A tyrosine near the end of the target's last helix sat at the centre of this site, surrounded by nanobody side chains. The target was a DUF433 domain-containing protein from candidate division MSBL1.

Target sequence: MSETVKEAKIVKDEKMGGAARLEGTRVRVMDIVKKYEILGYSAEEISQAFGVSVKDVFDALSYYQDHREEVRSEIREQRDFVEKYRSSAET

Starting nanobody: QVQLQESGGGLVQAGGSLRLSCAASGRKSSRIGMGWFRQAPGTEREFVAAILWRYGDLYYADSVKGRFTISIDKAKNTVYLQMNSLKPEDTAVYYCAALIRLSSGSFERYWGQGTQVTVSS

Here is the predicted structure of the unmutated complex.
């Protein structure tokens, strides 16, 4: 019999615009995912960079595996903003 | 669609401080981010600072990092630019700008009327 596992250390509230984050921190799941998937950092390097435990990093990555569309849309919104807001001074 | 109203400009001595405000009205749910550009006479409008509205990520031009701070008050639909350690080179018309995602999926930037900032030596 498998046990039901909830995302115990991941919270979503109004403080971070609804972005999933590690409870008690300002570290978002999308912040961890960007370092892991895009920048190729190890869980230990991410733990040191954000001042969170390695377990917290894996909890965030586990959340991401179950919530890929949610987290990827957050990353896309950030990327789109950077690309579109700063591009041209004419508009 | 979106109307932006700047305030807080004026004349200040070098080394001084000013705080700009930009109140937004109109469409809220499609707003991606807001911030500031500036334009001195005879130059192109340049990026100064911006904030990603929902998540709060901050962006600054290199020329203002460490001196300017952008912030928001979501309840008032207002973005602020705190400008410290002002230099004569900061003299410009400062424009508030908002990035909006249209229903088509494309993006559009909306501009305020601008507020003059003059820094005397």
């Amino acid at each position: 019999m498998s046990e039901t596992v909830k995302e115990a250390k991941i919270v979503k509230d109004e403080k971070m615009g609804g972005a999933a984050r590690l409870e008690g921190t300002r570290v978002r799941v999308m912040d961890i995912v960007k370092k892991y998937e895009i920048l190729g950092y190890s869980a230990e390097e991410i733990s040191q960079a954000f001042g969170v435990s390695v377990k917290d990093v894996f909890d965030a990555l586990s959340y991401y595996q179950d919530h890929r569309e949610e987290v990827r849309s957050e990353i896309r919104e950030q990327r789109d903003f950077v690309e579109k807001y700063r591009s041209s001074a004419e508009t | 669609q979106v109307q932006l109203q700047e305030s807080g400009g004026g004349l200040v001595q070098a080394g001084g401080s000013l705080r700009l405000s930009c109140a937004a009205s109109g469409r809220k749910s499609s707003r991606i981010g807001m911030g500031w550009f500036r334009q001195a006479p005879g130059t192109e409008r340049e990026f100064v600072a911006a904030i990603l509205w929902r998540y709060g990520d901050l962006y600054y031009a290199d020329s203002v990092k460490g001196r300017f701070t952008i912030s928001i008050d979501k309840a008032k639909n207002t973005v602020y630019l705190q400008m410290n350690s002002l230099k004569p080179e900061d003299t410009a018309v400062y424009y508030c700008a908002a990035l909006i995602r249209l229903s088509s999926g494309s993006f559009e930037r909306y501009w305020g009327q601008g507020t003059q900032v003059t820094v005397s030596s």

All structures and binding changes came from a predictive model and its scoring, not from experiments. Numbering runs sequentially along each chain, without an antibody scheme, and every edit was to the binder.

That tyrosine, target Y85, lay against binder F37, F47, A50, A97 and L99 and hydrogen-bonded to the binder backbone at G35, W36 and A97. Target F81 sat one helical turn away, and CDR2 reached past it towards target G17 and R28.

## Design 1: positions 50 and 109

A50→F + R109→V sharply decreased predicted affinity. A50 in CDR2 had nestled against target F81 and Y85, while R109 in CDR3 hydrogen-bonded to the Y85 backbone. Crowding by the ring or loss of that bond could have been responsible, but no reliable pose emerged.

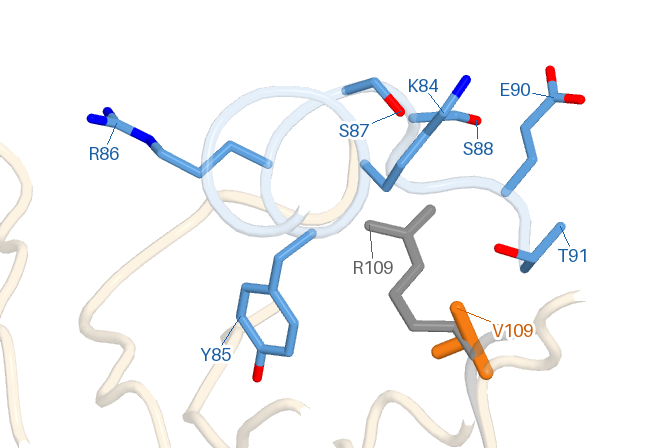
R109→V overlaid on the earlier pose near target Y85 and S87, with the old side chain gray, the new one orange and target residues blue. The close-ups each come from a single predicted structure, whose polar contacts are dashed; the text counts only contacts that most of the models share.

## Design 2: positions 55 and 107

Y55→D + F107→H was predicted to impair binding severely, and its placement was uncertain. Y55 in CDR2 had covered target G17, A19, E74 and E77, and F107 in CDR3 had touched target D80 and K84. Aspartate may have been repelled by the glutamates, though the histidine could have contributed.

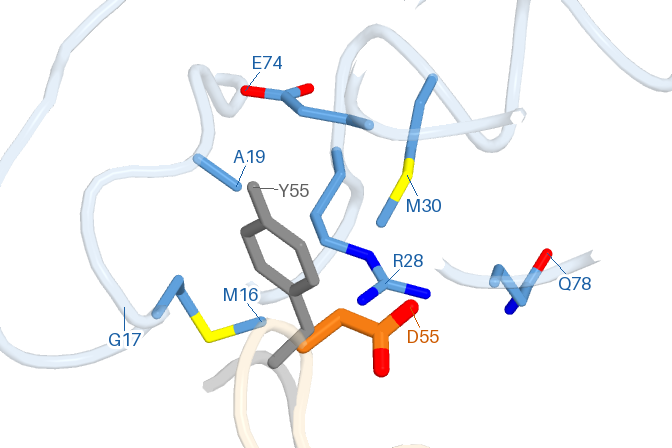
Y55→D laid onto the earlier pose, beside target G17, A19 and E74.

## Design 3: position 52

L52→P was far inferior by the score. The CDR2 leucine had rested on target Q78 and F81. Proline reaches less far and restricts the backbone, which may explain why no convincing complex formed.

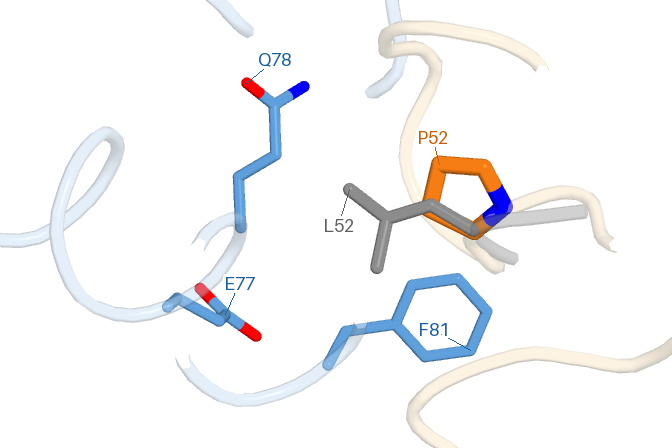
L52→P with target E77, Q78 and F81.

## Design 4: position 55

With Y55→F, predicted affinity increased. The ring kept its neighbours and added target M30. Shedding the hydroxyl probably gave it a tip better suited to that nonpolar methionine. This became the parent sequence.

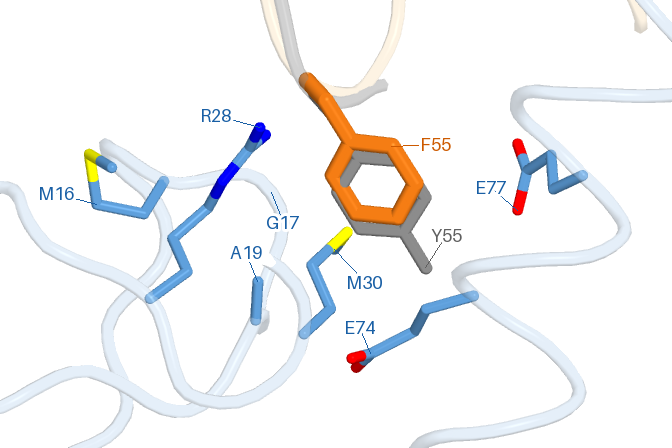
Y55→F among target G17, A19, M30, E74 and E77.

## Design 5: positions 33 and 99

G33→A + L99→W was predicted to destabilize the complex greatly. G33 in CDR1 had only grazed target F81 and Y85, whereas L99 in CDR3 lay against both rings and target K84. Both edits added bulk where room was probably scarce, though no dependable pose was available to confirm a clash.

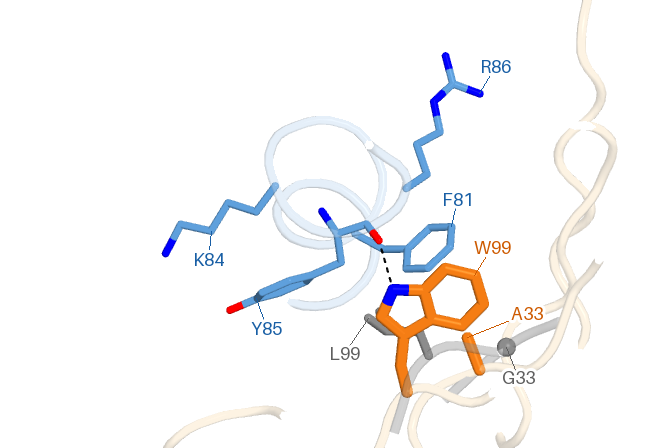
G33→A + L99→W around target F81, K84 and Y85.

## Design 6: position 57

D57→L brought a large decrease in predicted affinity and left the binding mode unresolved. The CDR2 aspartate had formed a salt bridge with target R28 and a hydrogen bond with target Q78. Leucine can make neither, a likely reason for the loss.

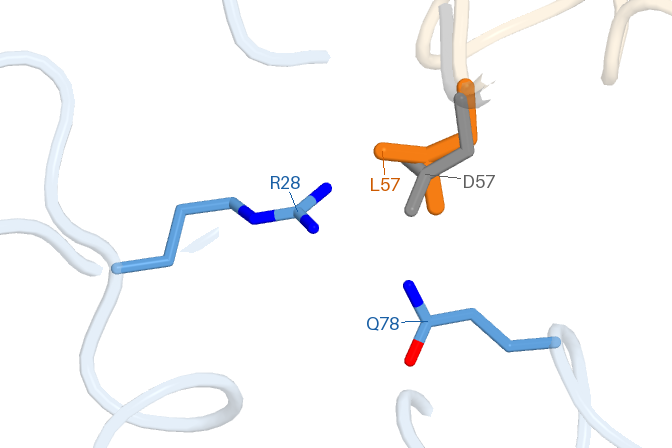
D57→L superimposed on the earlier pose, facing target R28 and Q78.

## Design 7: positions 32 and 107

I32→V + F107→Y was predicted to improve binding, and both edits entered the parent sequence. The smaller CDR1 residue still touched target F81, and the ring at 107 still lay on target K84, while binder R54 stopped packing against target G17. These contacts neither explained the gain nor singled out either edit.

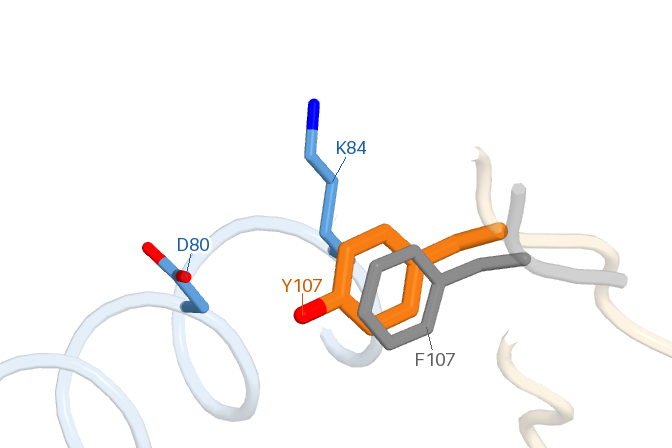
F107→Y next to target D80 and K84.

## Design 8: positions 54 and 99

R54→Y + L99→V was much inferior to the parent sequence by the score and could not be placed reliably. R54 in CDR2 had hydrogen-bonded to the target G17 backbone and paired with target E77. Tyrosine removed the charge, and valine shortened the reach towards target F81, K84 and Y85. Either could have been costly.

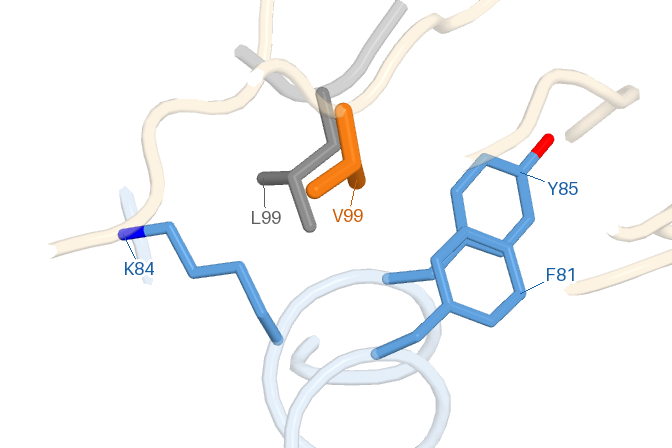
L99→V with target F81, K84 and Y85.

## Design 9: positions 33 and 52

Predicted affinity decreased with G33→L + L52→F. The new leucine engaged target F81, V82 and Y85, while the phenylalanine kept target F81 but lost Q78. The binder shifted, perhaps to accommodate the bulk. Its V32 and A50 left target F81, its R54 lost the bond to target G17, and its D57 approached the like-charged target D31.

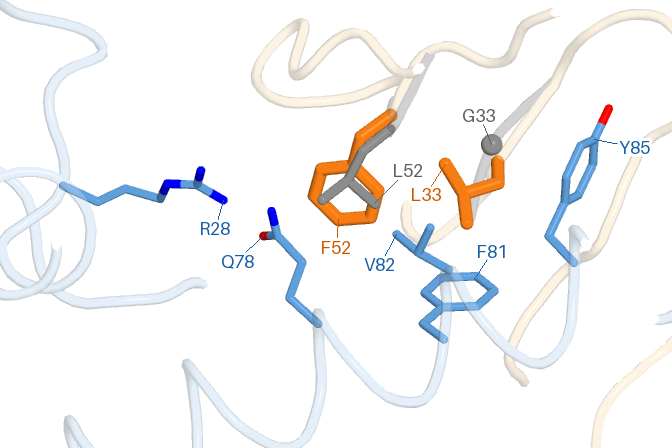
G33→L + L52→F near target Q78, F81, V82 and Y85, with the old binder laid onto the new pose.

## Design 10: positions 59 and 99

Y59→F + L99→I was predicted to impair binding greatly, with no trustworthy pose. Y59 in CDR2 had leaned on target F81 and V82, and binder L99 on target F81, K84 and Y85. Only a hydroxyl was removed and a branch moved, suggesting that at least one position needed a precise fit.

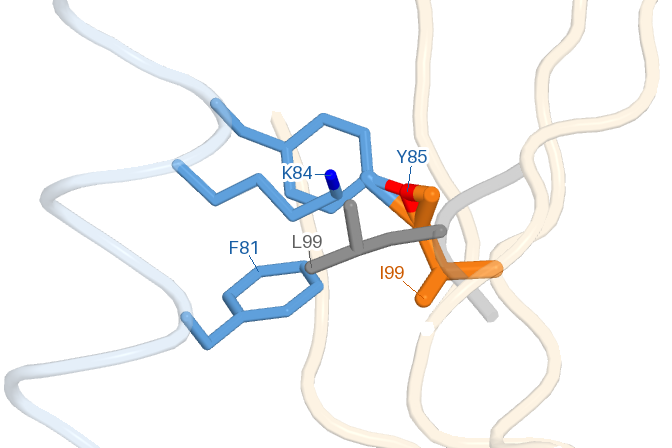
L99→I beside target F81, K84 and Y85.

## Design 11: position 55

The reversion F55→Y was predicted to destabilize the complex. Contact with target M30 disappeared, as did the salt bridge between binder R54 and target E77. This mirrored design 4 and supported the idea that the hydroxyl was unwelcome here.

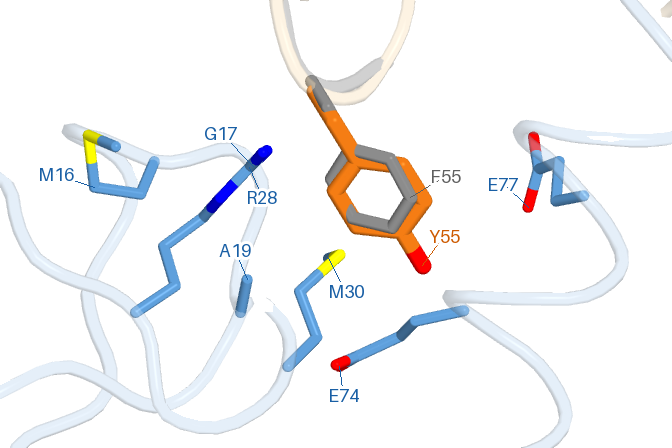
F55→Y among target G17, M30, E74 and E77.

## Design 12: positions 53 and 109

W53→F + R109→K was superior by the score and became the parent sequence. Lysine preserved the hydrogen bonds to the target backbone at Y85 and S87 and also settled against Y85. Neither ring at CDR2 position 53 touched the target consistently, but nearby binder F55 gained contact with target Q78.

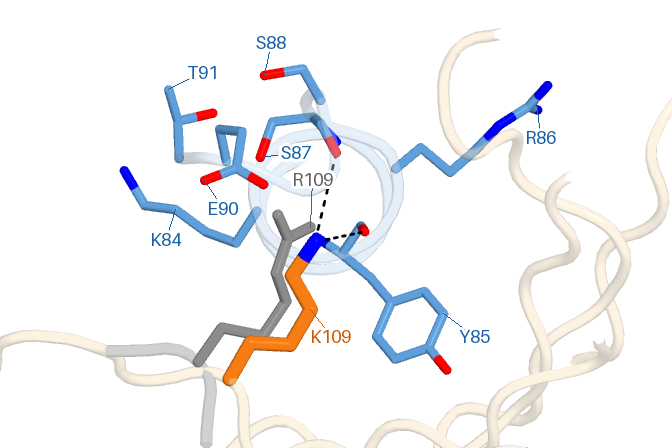
R109→K alongside target Y85, R86 and S87.

## Design 13: positions 33 and 59

G33→D + Y59→R decreased predicted affinity steeply, leaving no well-defined pose. Both edits brought charge to a largely nonpolar patch, position 33 beside target F81 and Y85, and position 59 over target F81 and V82. Burying either charge may have been unfavorable.

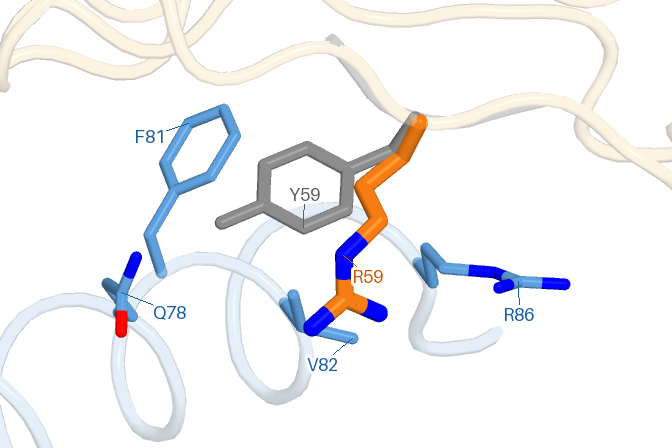
Y59→R overlaid on the earlier pose, near target Q78, F81 and V82.

## Design 14: position 50

A50→L was predicted to destabilize the complex severely. Leucine kept target Y85 but traded F81 for V82. Binder Y59 also lost target F81, and binder F55 lost target E77. Binder Y107 and R101 picked up those respective partners without compensating. The larger side chain probably disturbed a close fit around the helix.

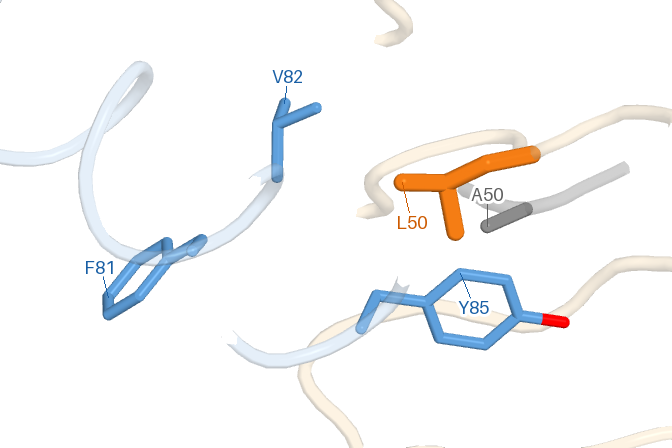
A50→L against target F81, V82 and Y85.

## Design 15: position 109

The reversion K109→R left predicted affinity essentially unchanged, and the parent sequence kept lysine. Arginine made the same backbone bonds to target Y85 and S87 and the same packing against Y85. The gain in design 12 therefore probably came from W53→F, by some indirect route.

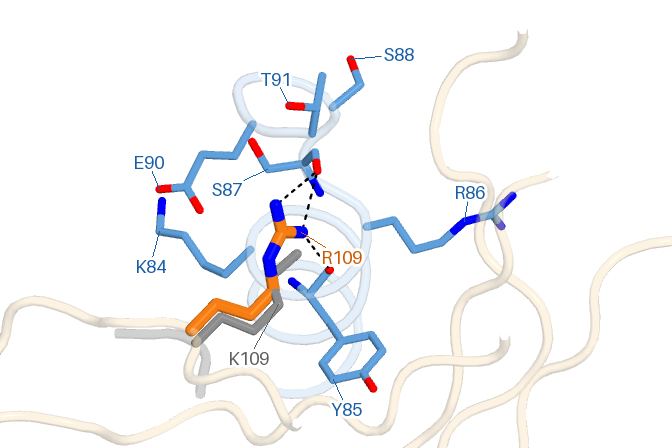
K109→R near target Y85, R86 and S87.

## Design 16: positions 55 and 97

F55→R + A97→M was far inferior by the score. Arginine formed salt bridges with target E74 and E77 and hydrogen-bonded to the target M16 and G17 backbone, but gave up A19, M30 and Q78. The CDR3 methionine retained alanine's contacts with target Y85. Despite some new contacts elsewhere, binder L52 and D57 lost target Q78, and binder R54 lost its bond to target G17. Either edit could have unsettled CDR2.

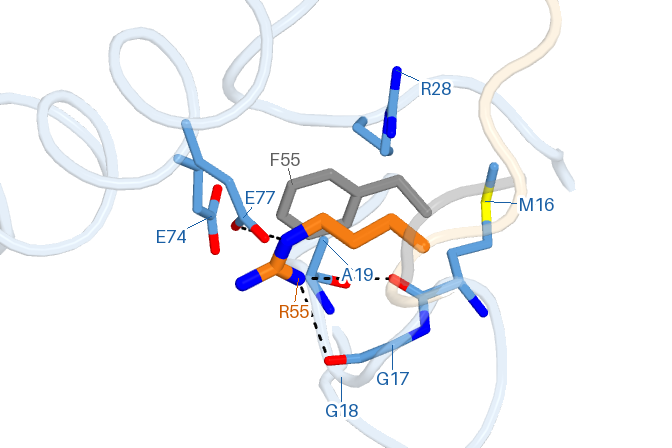
F55→R among target M16, G17, E74 and E77.

## Design 17: position 57

D57→E was predicted to impair binding strongly. Glutamate kept both the salt bridge to target R28 and the hydrogen bond to target Q78, but binder F55 came away from target G17. The extra methylene may have displaced the loop, although the contacts hardly explained so large an effect.

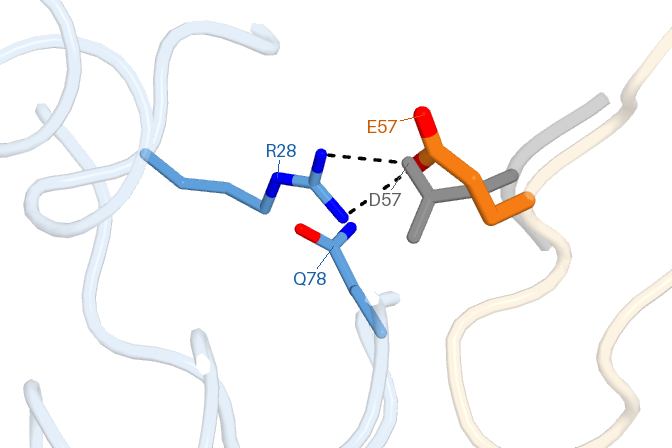
D57→E facing target R28 and Q78.

## The resulting binder

Design 12 was the best overall, carrying I32→V + W53→F + Y55→F + F107→Y + R109→K. Its predicted affinity was far above that of the starting nanobody, and its interface was modelled with confidence.

Final sequence: QVQLQESGGGLVQAGGSLRLSCAASGRKSSRVGMGWFRQAPGTEREFVAAILFRFGDLYYADSVKGRFTISIDKAKNTVYLQMNSLKPEDTAVYYCAALIRLSSGSYEKYWGQGTQVTVSS

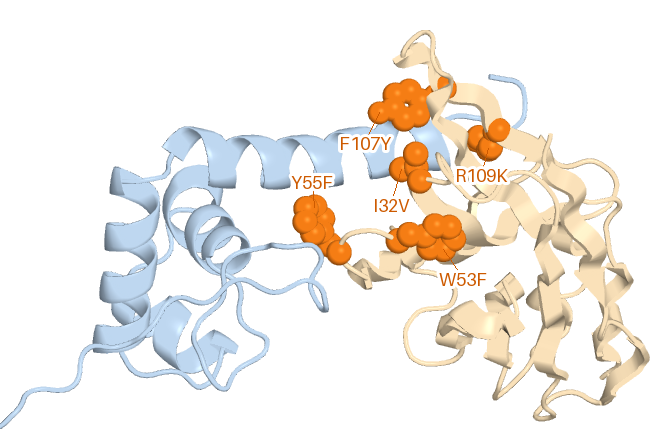
The whole final complex, with the target pale blue, the binder pale orange and side chains that differ from the start as orange spheres.

The predictions favored a snug, mostly nonpolar cradle for target F81 and Y85, with a small alanine at binder position 50, leucine at 52 and the framework phenylalanines at 37 and 47, which were never varied. Binder G33, Y59, A97 and L99 also seemed worth keeping, although they were only changed in paired edits. Along CDR2, the preference was for phenylalanine at 55 beside target M30 and specifically aspartate at 57 against target R28 and Q78, with binder R54 pairing with target E77. Either lysine or arginine served at 109 to reach the target backbone.

The changes to avoid, by these predictions, were added bulk or charge around the two target rings, proline at 52, and a polar or charged side chain at 55. Extra contacts did not help when they came at the expense of the existing fit.